Reading a nanobody interface on a bacterial C_GCAxxG_C_C family protein

The surface this nanobody covers is assembled from helices and loops of its target, a bacterial C_GCAxxG_C_C family protein. One helical patch presents a proline, a tryptophan and an isoleucine, with an aspartate and a lysine close by. A loop offers a phenylalanine, a serine and a glycine, and the end of another helix exposes backbone groups for hydrogen bonding.

Target sequence: MDAKKAVKRHLMRGSCCSEALIRFGLELLQEDEDERLTSAASALCNGMFSGGVCGGLTGGCLLLGMVDRSAAPELCQEFCEWFEVTFASQYASIHCRDILGEDPWNKIERCQPMIMEIADKCQELLVEHGLIEEVEG

The starting binder, a 117-residue nanobody: QVQLQESGGGLVQAGGSLRLSCKASGITEPLAIMTWYRQAPGKERELVALIFSDGSTLTVDSVKGRFTISRDNVQNTVYLEMNNLKPEDTAVYYCNALDKNGYADYWGQGTQVTVSS

In silico complex, binder last:
């Protein structure tokens, strides 16, 4: 599916970082909403609401793990390596406080595009490992 | 502890106007982003408008030109001025705010807006 559009829709509805990724994951698996799961995932948003590790990074790992627990160690290592190269080198950190910096516009200019790329990458990894099928259209 | 309280909702005829308010209490520093969302019956919550601490704004196309977001940093209040209201604007309107660092967010309880034809 168009992962970037799907996760952006969840962000525009008010879901935060990790929460939006899990809502995207449920949609990707064609599963019903799961309020307990999305509520638990929301605790990782905005670096655990404290500027800690990016909620996109931790939310991506949750997404990969929810699909297949036995594959999670390998998927998360591949995803974290990709995240490090793609974003951590750019912002010199994996922490929400450093990615956001001092300008609240970075929530729109940095975090939103980053979460969209993360959703796309997670879908790519899942397809490449044969855990979900590539869906046309 | 930060609390958000919406007010100003009600029943209005199509073409009319309302001004929603969201007052933040328990804050020590200006909130980084304040946002209005709305949720119509049977629909998903959707963004309406947001305003940053520097006064810059973003408003969705469906209400652009009709709704204006503004804030009063002395009163710690964000406003949504709604003009030329249409029946499709009927919804519960929620205030959301993000703290100065961009980490903690807060939600209000919502205020009902009903636009009759």
């Amino acid at each position: 599916m168009d992962a970037k559009k799907a996760v952006k829709r969840h962000l525009m509805r008010g879901s935060c970082c990790s929460e939006a990724l899990i809502r995207f994951g449920l949609e990707l698996l064609q599963e019903d909403e799961d309020e307990r799961l999305t509520s638990a995932a929301s605790a990782l948003c905005n670096g655990m609401f404290s500027g800690g590790v990016c909620g996109g990074l931790t939310g991506g790992c949750l997404l990969l793990g929810m699909v297949d627990r036995s594959a999670a160690p390998e998927l998360c290592q591949e995803f974290c390596e990709w995240f490090e190269v793609t974003f951590a080198s750019q912002y010199a950190s994996i922490h929400c406080r450093d990615i956001l910096g001092e300008d609240p516009w970075n929530k729109i200019e940095r975090c939103q595009p980053m979460i969209m790329e993360i959703a796309d990458k997670c879908q790519e990894l899942l397809v490449e490992h044969g855990l979900i099928e590539e869906v046309e259209g | 502890q930060v609390q958000l309280q919406e007010s100003g909702g009600g029943l209005v005829q199509a073409g009319g106007s309302l001004r929603l308010s969201c007052k933040a209490s328990g804050i020590t520093e200006p909130l980084a982003i304040m946002t209005w969302y709305r949720q119509a019956p049977g629909k998903e919550r959707e963004l309406v408008a947001l305003i940053f601490s520097d006064g810059s704004t973003l408003t969705v196309d469906s209400v652009k030109g009709r709704f204006t977001i503004s804030r009063d940093n002395v009163q710690n209040t964000v406003y949504l001025e709604m003009n030329n209201l249409k029946p499709e604007d009927t919804a519960v309107y929620y205030c959301n705010a993000l703290d100065k660092n961009g980490y903690a967010d807060y939600w209000g309880q919502g205020t009902q807006v009903t636009v009759s034809s």

Numbering runs sequentially along each chain and follows no antibody scheme. All structures and changes in binding described here are computed, and none has been checked by experiment.

At the start, binder framework residues Y37, E44, R45 and L47 meet target M12, R13 and G14. Binder I33 in CDR1, F52 and S56 in CDR2, and L98 in CDR3 surround target P104, W105 and K107. Binder Y103, also in CDR3, lies against target F49, S50 and G51 and reaches C96, R97 and L100. Each round mutates the best binder so far, called the reference, and is judged against it.

Round 1 makes G102D, Y103E and D105S in CDR3, and the predicted outcome is a large loss of binding. Binder G102 and D105 only graze the target, whereas Y103 packs extensively. The variant cannot be placed reliably, so its contacts are unknown. Trading an aromatic ring for a carboxylate is a plausible cost, but the three mutations cannot be separated.

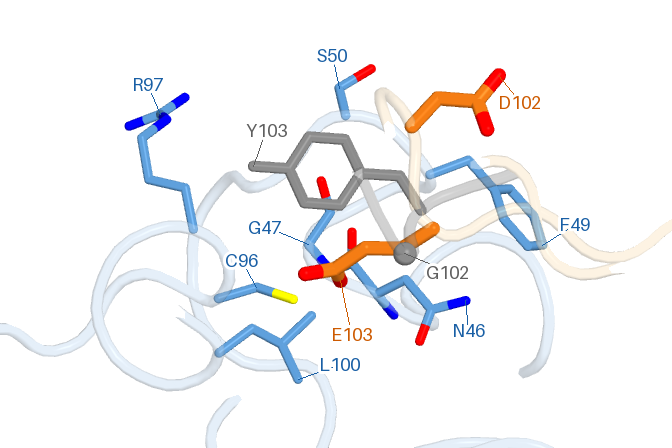
Y103E and G102D laid onto the earlier pose, with old side chains gray, new ones orange, and target residues including N46, F49 and L100 blue. Throughout, dashed lines are the polar contacts of just the one model drawn; the description keeps to bonds found in a majority of the models.

Carrying F52Y, S56Y and Y103S, the round 2 binder is predicted to bind far worse than the reference. Before mutation, binder F52 rests on target P104 and W105, and binder S56 hydrogen-bonds to that tryptophan. No trustworthy pose emerges afterward, perhaps because enlarging CDR2 while removing the CDR3 ring disturbs two patches at once.

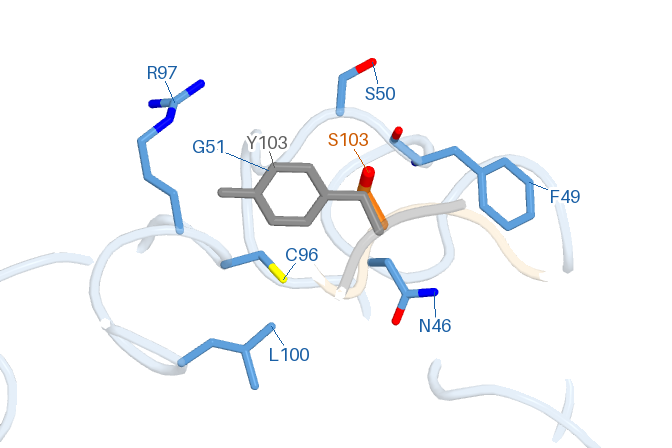
Y103S laid onto the earlier pose, near target F49, S50, G51, C96 and R97.

For the round 3 variant, with A32L, F52I and T57I, predicted binding stays about the same. Binder L32 in CDR1 packs against target P104, which alanine only brushes, and I52 keeps the phenylalanine's partners. In CDR2, position 57 loses its faint contact with target W105, and binder S56 loses its hydrogen bond. Gains and losses may cancel, and the starting design remains the reference.

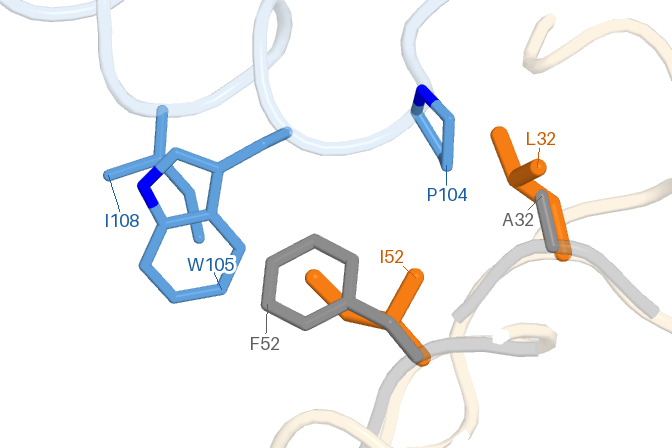
F52I and A32L beside target P104, W105 and I108.

Per the model, S53I, T57P and L98F in round 4 lower affinity sharply. The two CDR2 positions give up light contacts with target P104 and W105, while binder F98 lies against target K107 much as leucine does. These small differences hardly explain the result, although proline may strain the CDR2 backbone.

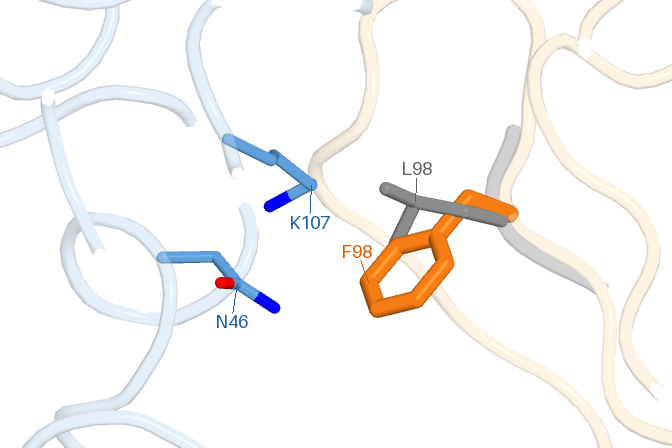
L98F with target N46 and K107.

When S56R is introduced in round 5, the computed verdict is an improvement. This CDR2 position still packs against target W105, but exchanges its hydrogen bond there for a salt bridge with target D103. Arginine seems well suited because its long chain can lie along the ring while its positive tip reaches the carboxylate. S56R is carried forward in the new reference.

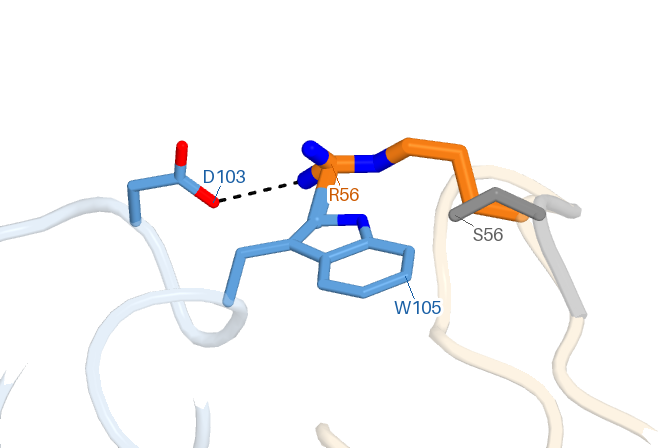
S56R with target D103 and W105.

Round 6 evaluates Y103Q, and this binder is expected to bind more weakly than the reference. Glutamine keeps the backbone hydrogen bond to target N46 and the packing against F49, S50 and G51, but falls short of target C96 and R97. The ring's extra reach probably matters in this setting, and tyrosine stays.

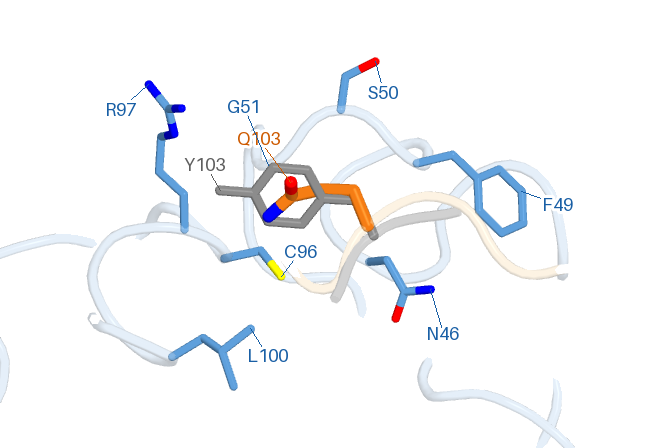
Y103Q among target N46, F49, S50, G51, C96 and R97.

The predicted outcome of F52V, R56Y and Y103R in round 7 is a large loss. In the reference, binder F52 covers target P104, W105 and I108, binder R56 makes the salt bridge, and Y103 lies on the target's F49 loop. The variant has no dependable pose. Tyrosine cannot replace the positive charge at position 56, but either of the other mutations could also contribute.

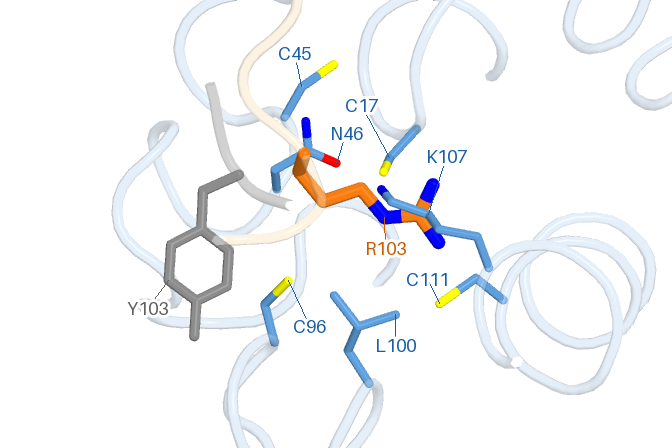
Y103R laid onto the earlier pose, with target residues including N46, C96, L100 and K107.

With T57R, L98I and Y103I, the round 8 binder is modelled as binding worse than the reference. Binder R57 finds no steady partner, I98 makes firmer contact with target K107, and binder L58 gains packing on target W105. Binder I103 holds the F49 loop of the target but loses C96 and R97. The echo of round 6 suggests that this lost reach outweighs the additions.

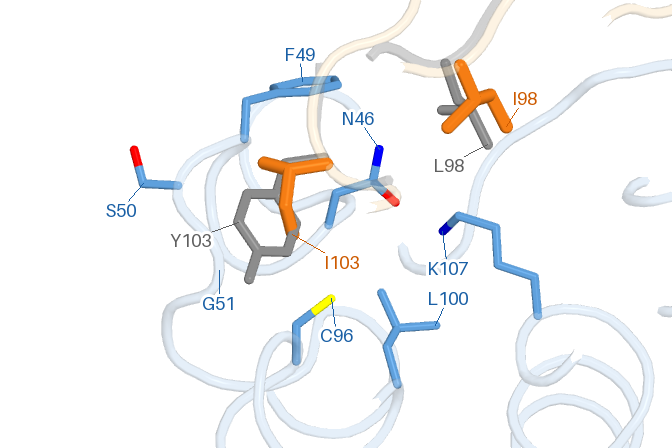
Y103I and L98I near target N46, F49, C96 and K107.

For the round 9 variant, with P30V, F52T and G102M, predicted binding improves. Binder position 30 has no lasting target contact before or after. Binder T52 keeps target P104 and W105 but releases I108, and binder M102 packs against target L100 and P104, where glycine has no side chain to offer.

The gain comes even though binder Y103 loses target C96 and R97, and binder D54 now sits near the like charge of target D103. Methionine's flexible, nonpolar chain is an attractive explanation, but no variant isolates it. All three mutations join the reference.

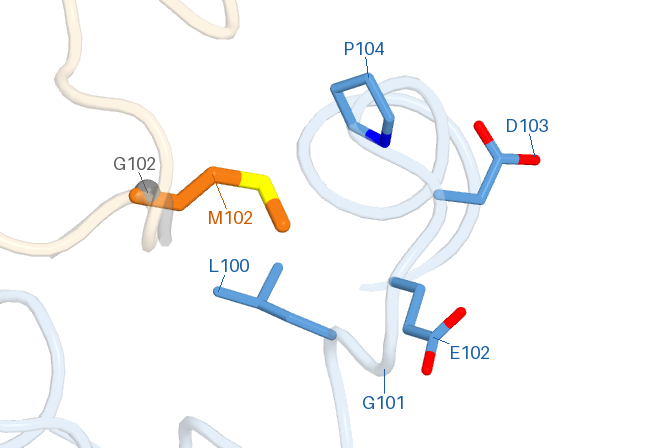
G102M beside the target stretch from L100 to P104.

According to the model, T52Y in round 10 greatly lowers affinity. Tyrosine touches target P104 and W105 just as threonine does, but binder L50 loses its packing on target I108. Binder M102 gains contact with target D103 and binder D54 moves away from that charge, without rescuing the design. The bulky ring may be pushing CDR2 out of a close fit.

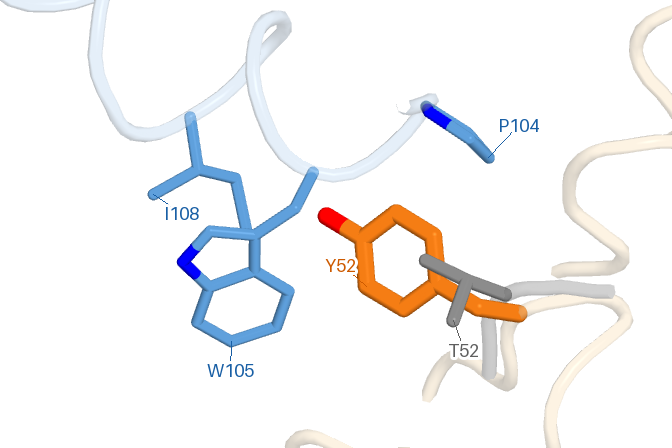
T52Y against target P104, W105 and I108.

When round 11 introduces I33W in CDR1, the computed verdict is impaired binding. Tryptophan retains isoleucine's packing on target P104 and K107, adds I108, and hydrogen-bonds to the P104 backbone. Binder L50 also gains target W105. These contacts do not explain the loss, a reminder that touching more of the target need not mean fitting it better.

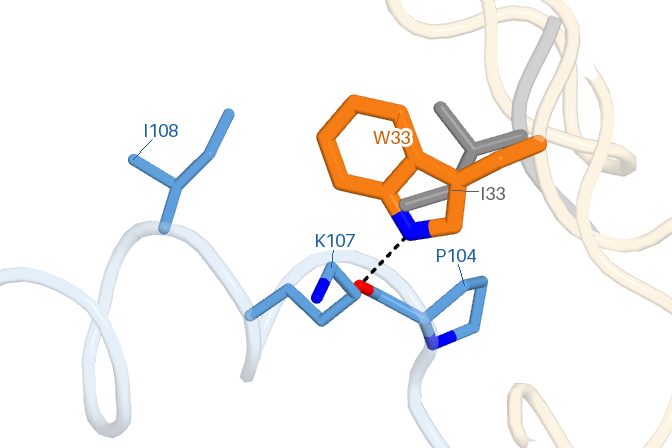
I33W with target P104, K107 and I108.

Round 12 evaluates L58I, K100H and Y103Q, and this binder is predicted to bind more strongly than the reference. In CDR2, I58 packs against target W105 and I108, which leucine only skims. Binder position 100 stays without a steady contact. Binder Q103 preserves the tyrosine's remaining contacts and adds a hydrogen bond to the backbone of target S50. All three mutations are carried forward.

Compare round 6, where Y103Q alone is unfavorable. By now the tyrosine has already lost target C96 and R97, so glutamine may have less to give up. Alternatively, the other mutations may supply the gain.

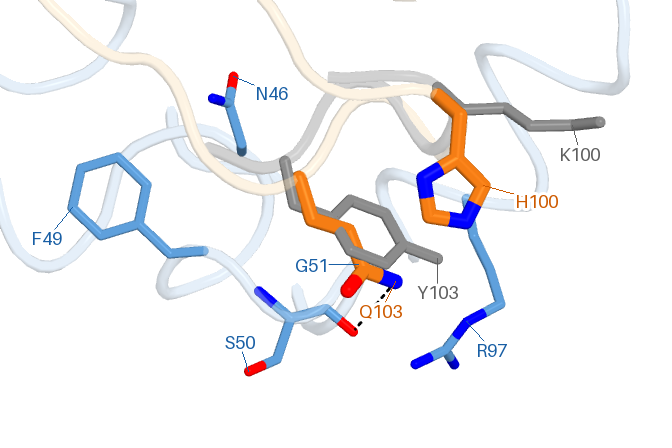
Y103Q and K100H with target N46, F49, S50, G51 and R97.

The computed outcome of L50I, T52Y and D105Y in round 13 is a large loss. Binder position 50 in CDR2 lets go of target I108, while Y52 keeps the threonine's partners. Binder Y105 packs on target C16 and N46 and hydrogen-bonds to K107, far more than the aspartate does. Given round 10, T52Y could account for the loss, leaving the value of D105Y unknown.

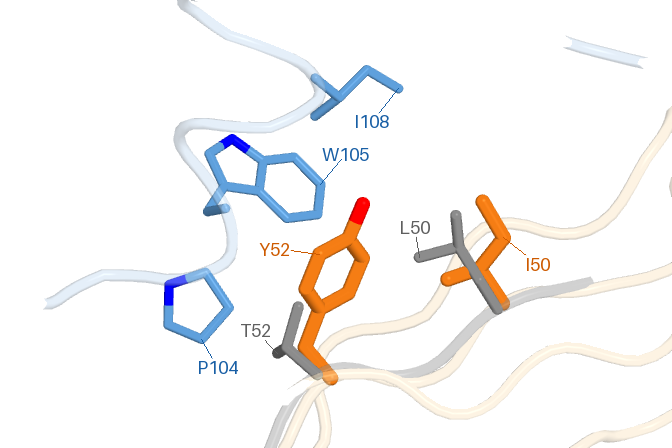
T52Y and L50I beside target P104, W105 and I108.

Carrying L50I, R56W and Q103L, the round 14 binder is expected to bind far worse than the reference. This time binder I50 keeps target I108. Binder W56 lies on target W105 without the salt bridge, binder L103 loses target G51 and the hydrogen bond to S50, and binder T52 slips off target W105. Nonpolar bulk appears to be a poor substitute for these polar interactions.

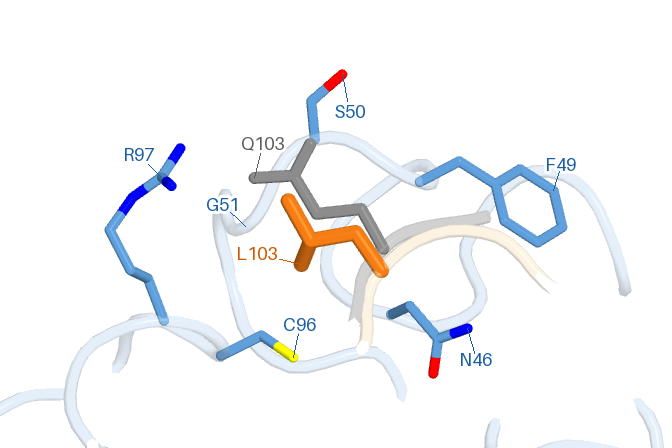
Q103L near target N46, F49, S50 and G51.

For the A32L variant of round 15, predicted binding deteriorates greatly. Leucine turns a glancing contact with target P104 into packing, which does not explain the loss. The same mutation is part of the neutral combination in round 3, so its effect may depend on neighboring residues or may be masked there.

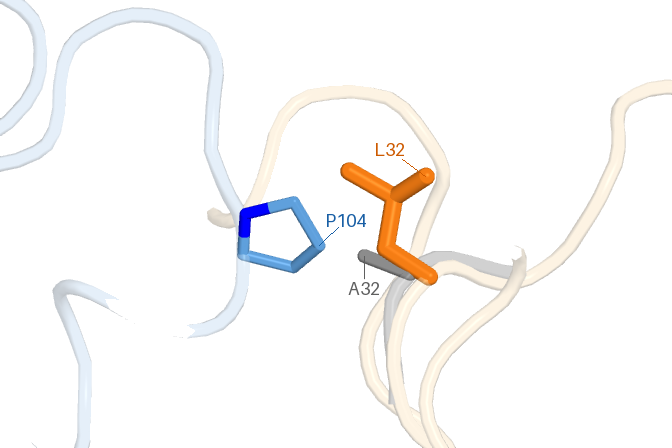
A32L next to target P104.

Per the model, I58V, L98E and D105T in round 16 lower affinity. The shorter binder V58 keeps target W105 but loses I108. Binder E98 replaces packing on target K107 with a salt bridge, binder T105 remains peripheral, and Q103 loses its hydrogen bond to target S50. The new charge pair apparently fails to repay what is lost, perhaps because a carboxylate is costly to remove from water.

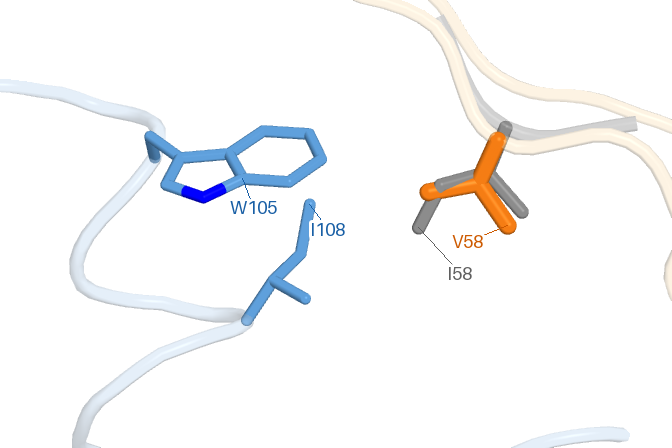
I58V with target W105 and I108.

When R56S, T57S and L98Q are introduced in round 17, the predicted verdict is severe impairment. In the reference these positions provide the salt bridge to target D103, contact with W105 and packing on K107. The variant's placement is too uncertain to read. Losing the arginine probably contributes, in keeping with round 5.

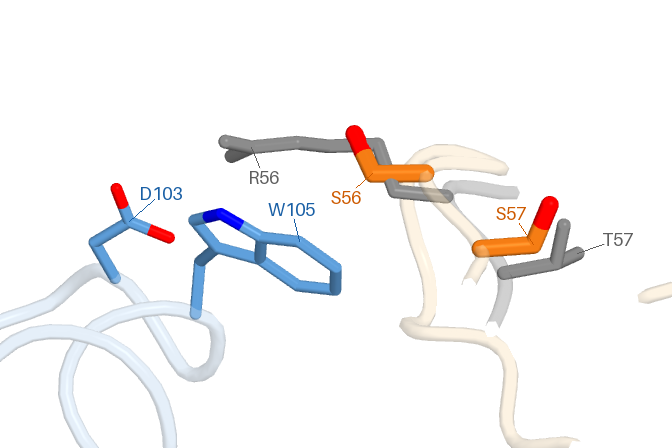
R56S and T57S near target D103 and W105.

Round 18 evaluates T52F, R56S and Q103Y, each restoring a starting residue, and this binder is predicted to bind more weakly than the reference. Binder F52 regains target I108, binder Y103 regains target R97, and binder A32 and M102 add packing. However, the salt bridge to target D103 and the hydrogen bond to S50 disappear, and binder L50 and I58 both leave target I108. Those interactions seem to be worth more together than the restored aromatic contacts.

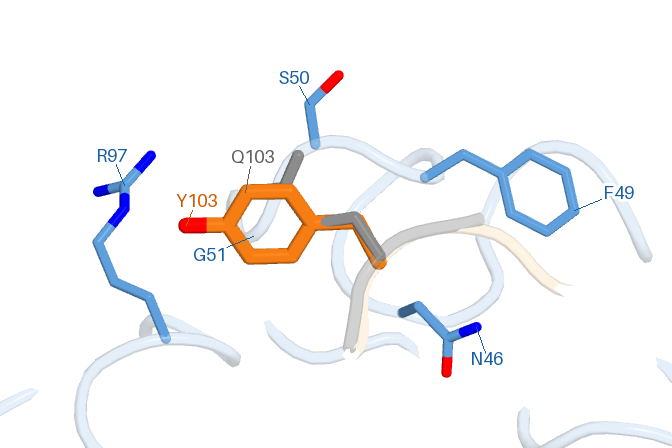
Q103Y among target N46, F49, S50, G51 and R97.

The best design overall is the one from round 12. It carries P30V, F52T, S56R, L58I, K100H, G102M and Y103Q, has a confidently modelled interface, and is predicted to bind far better than the start.

Its sequence: QVQLQESGGGLVQAGGSLRLSCKASGITEVLAIMTWYRQAPGKERELVALITSDGRTITVDSVKGRFTISRDNVQNTVYLEMNNLKPEDTAVYYCNALDHNMQADYWGQGTQVTVSS

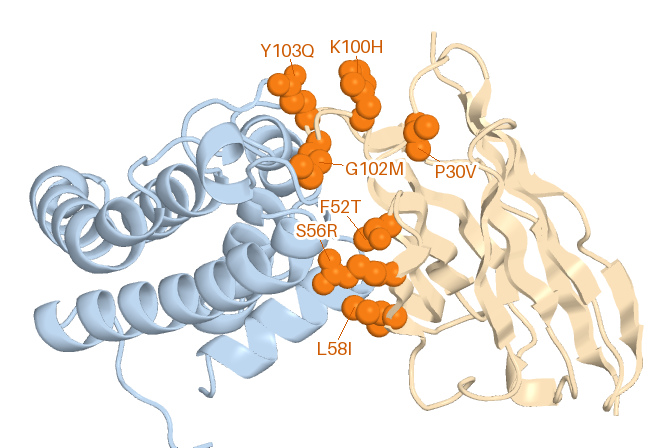
The whole final complex, with the target pale blue, the binder pale orange, and side chains that differ from the start as orange spheres.

The predictions favor a binder that surrounds target P104, W105, K107 and I108 with moderately sized side chains: I33, L50, T52, I58 and L98, with M102 extending to target L100. The clearest single preference is arginine at binder position 56, pairing with target D103. At binder position 103 they favor a side chain that lies along target F49 to G51, either tyrosine when it also reaches C96 and R97, or glutamine when it hydrogen-bonds to S50. Support for binder I58, M102 and Q103 comes from combined mutations and is less direct. The framework contacts with target M12 to G14 persist in the best design but are never tested by mutation.

In the improved designs, the predictions disfavor extra bulk around target P104, specifically leucine at binder position 32, tryptophan at 33 and tyrosine at 52. They also disfavor every combination tried that removes binder R56 or pulls binder L50 or I58 away from target I108.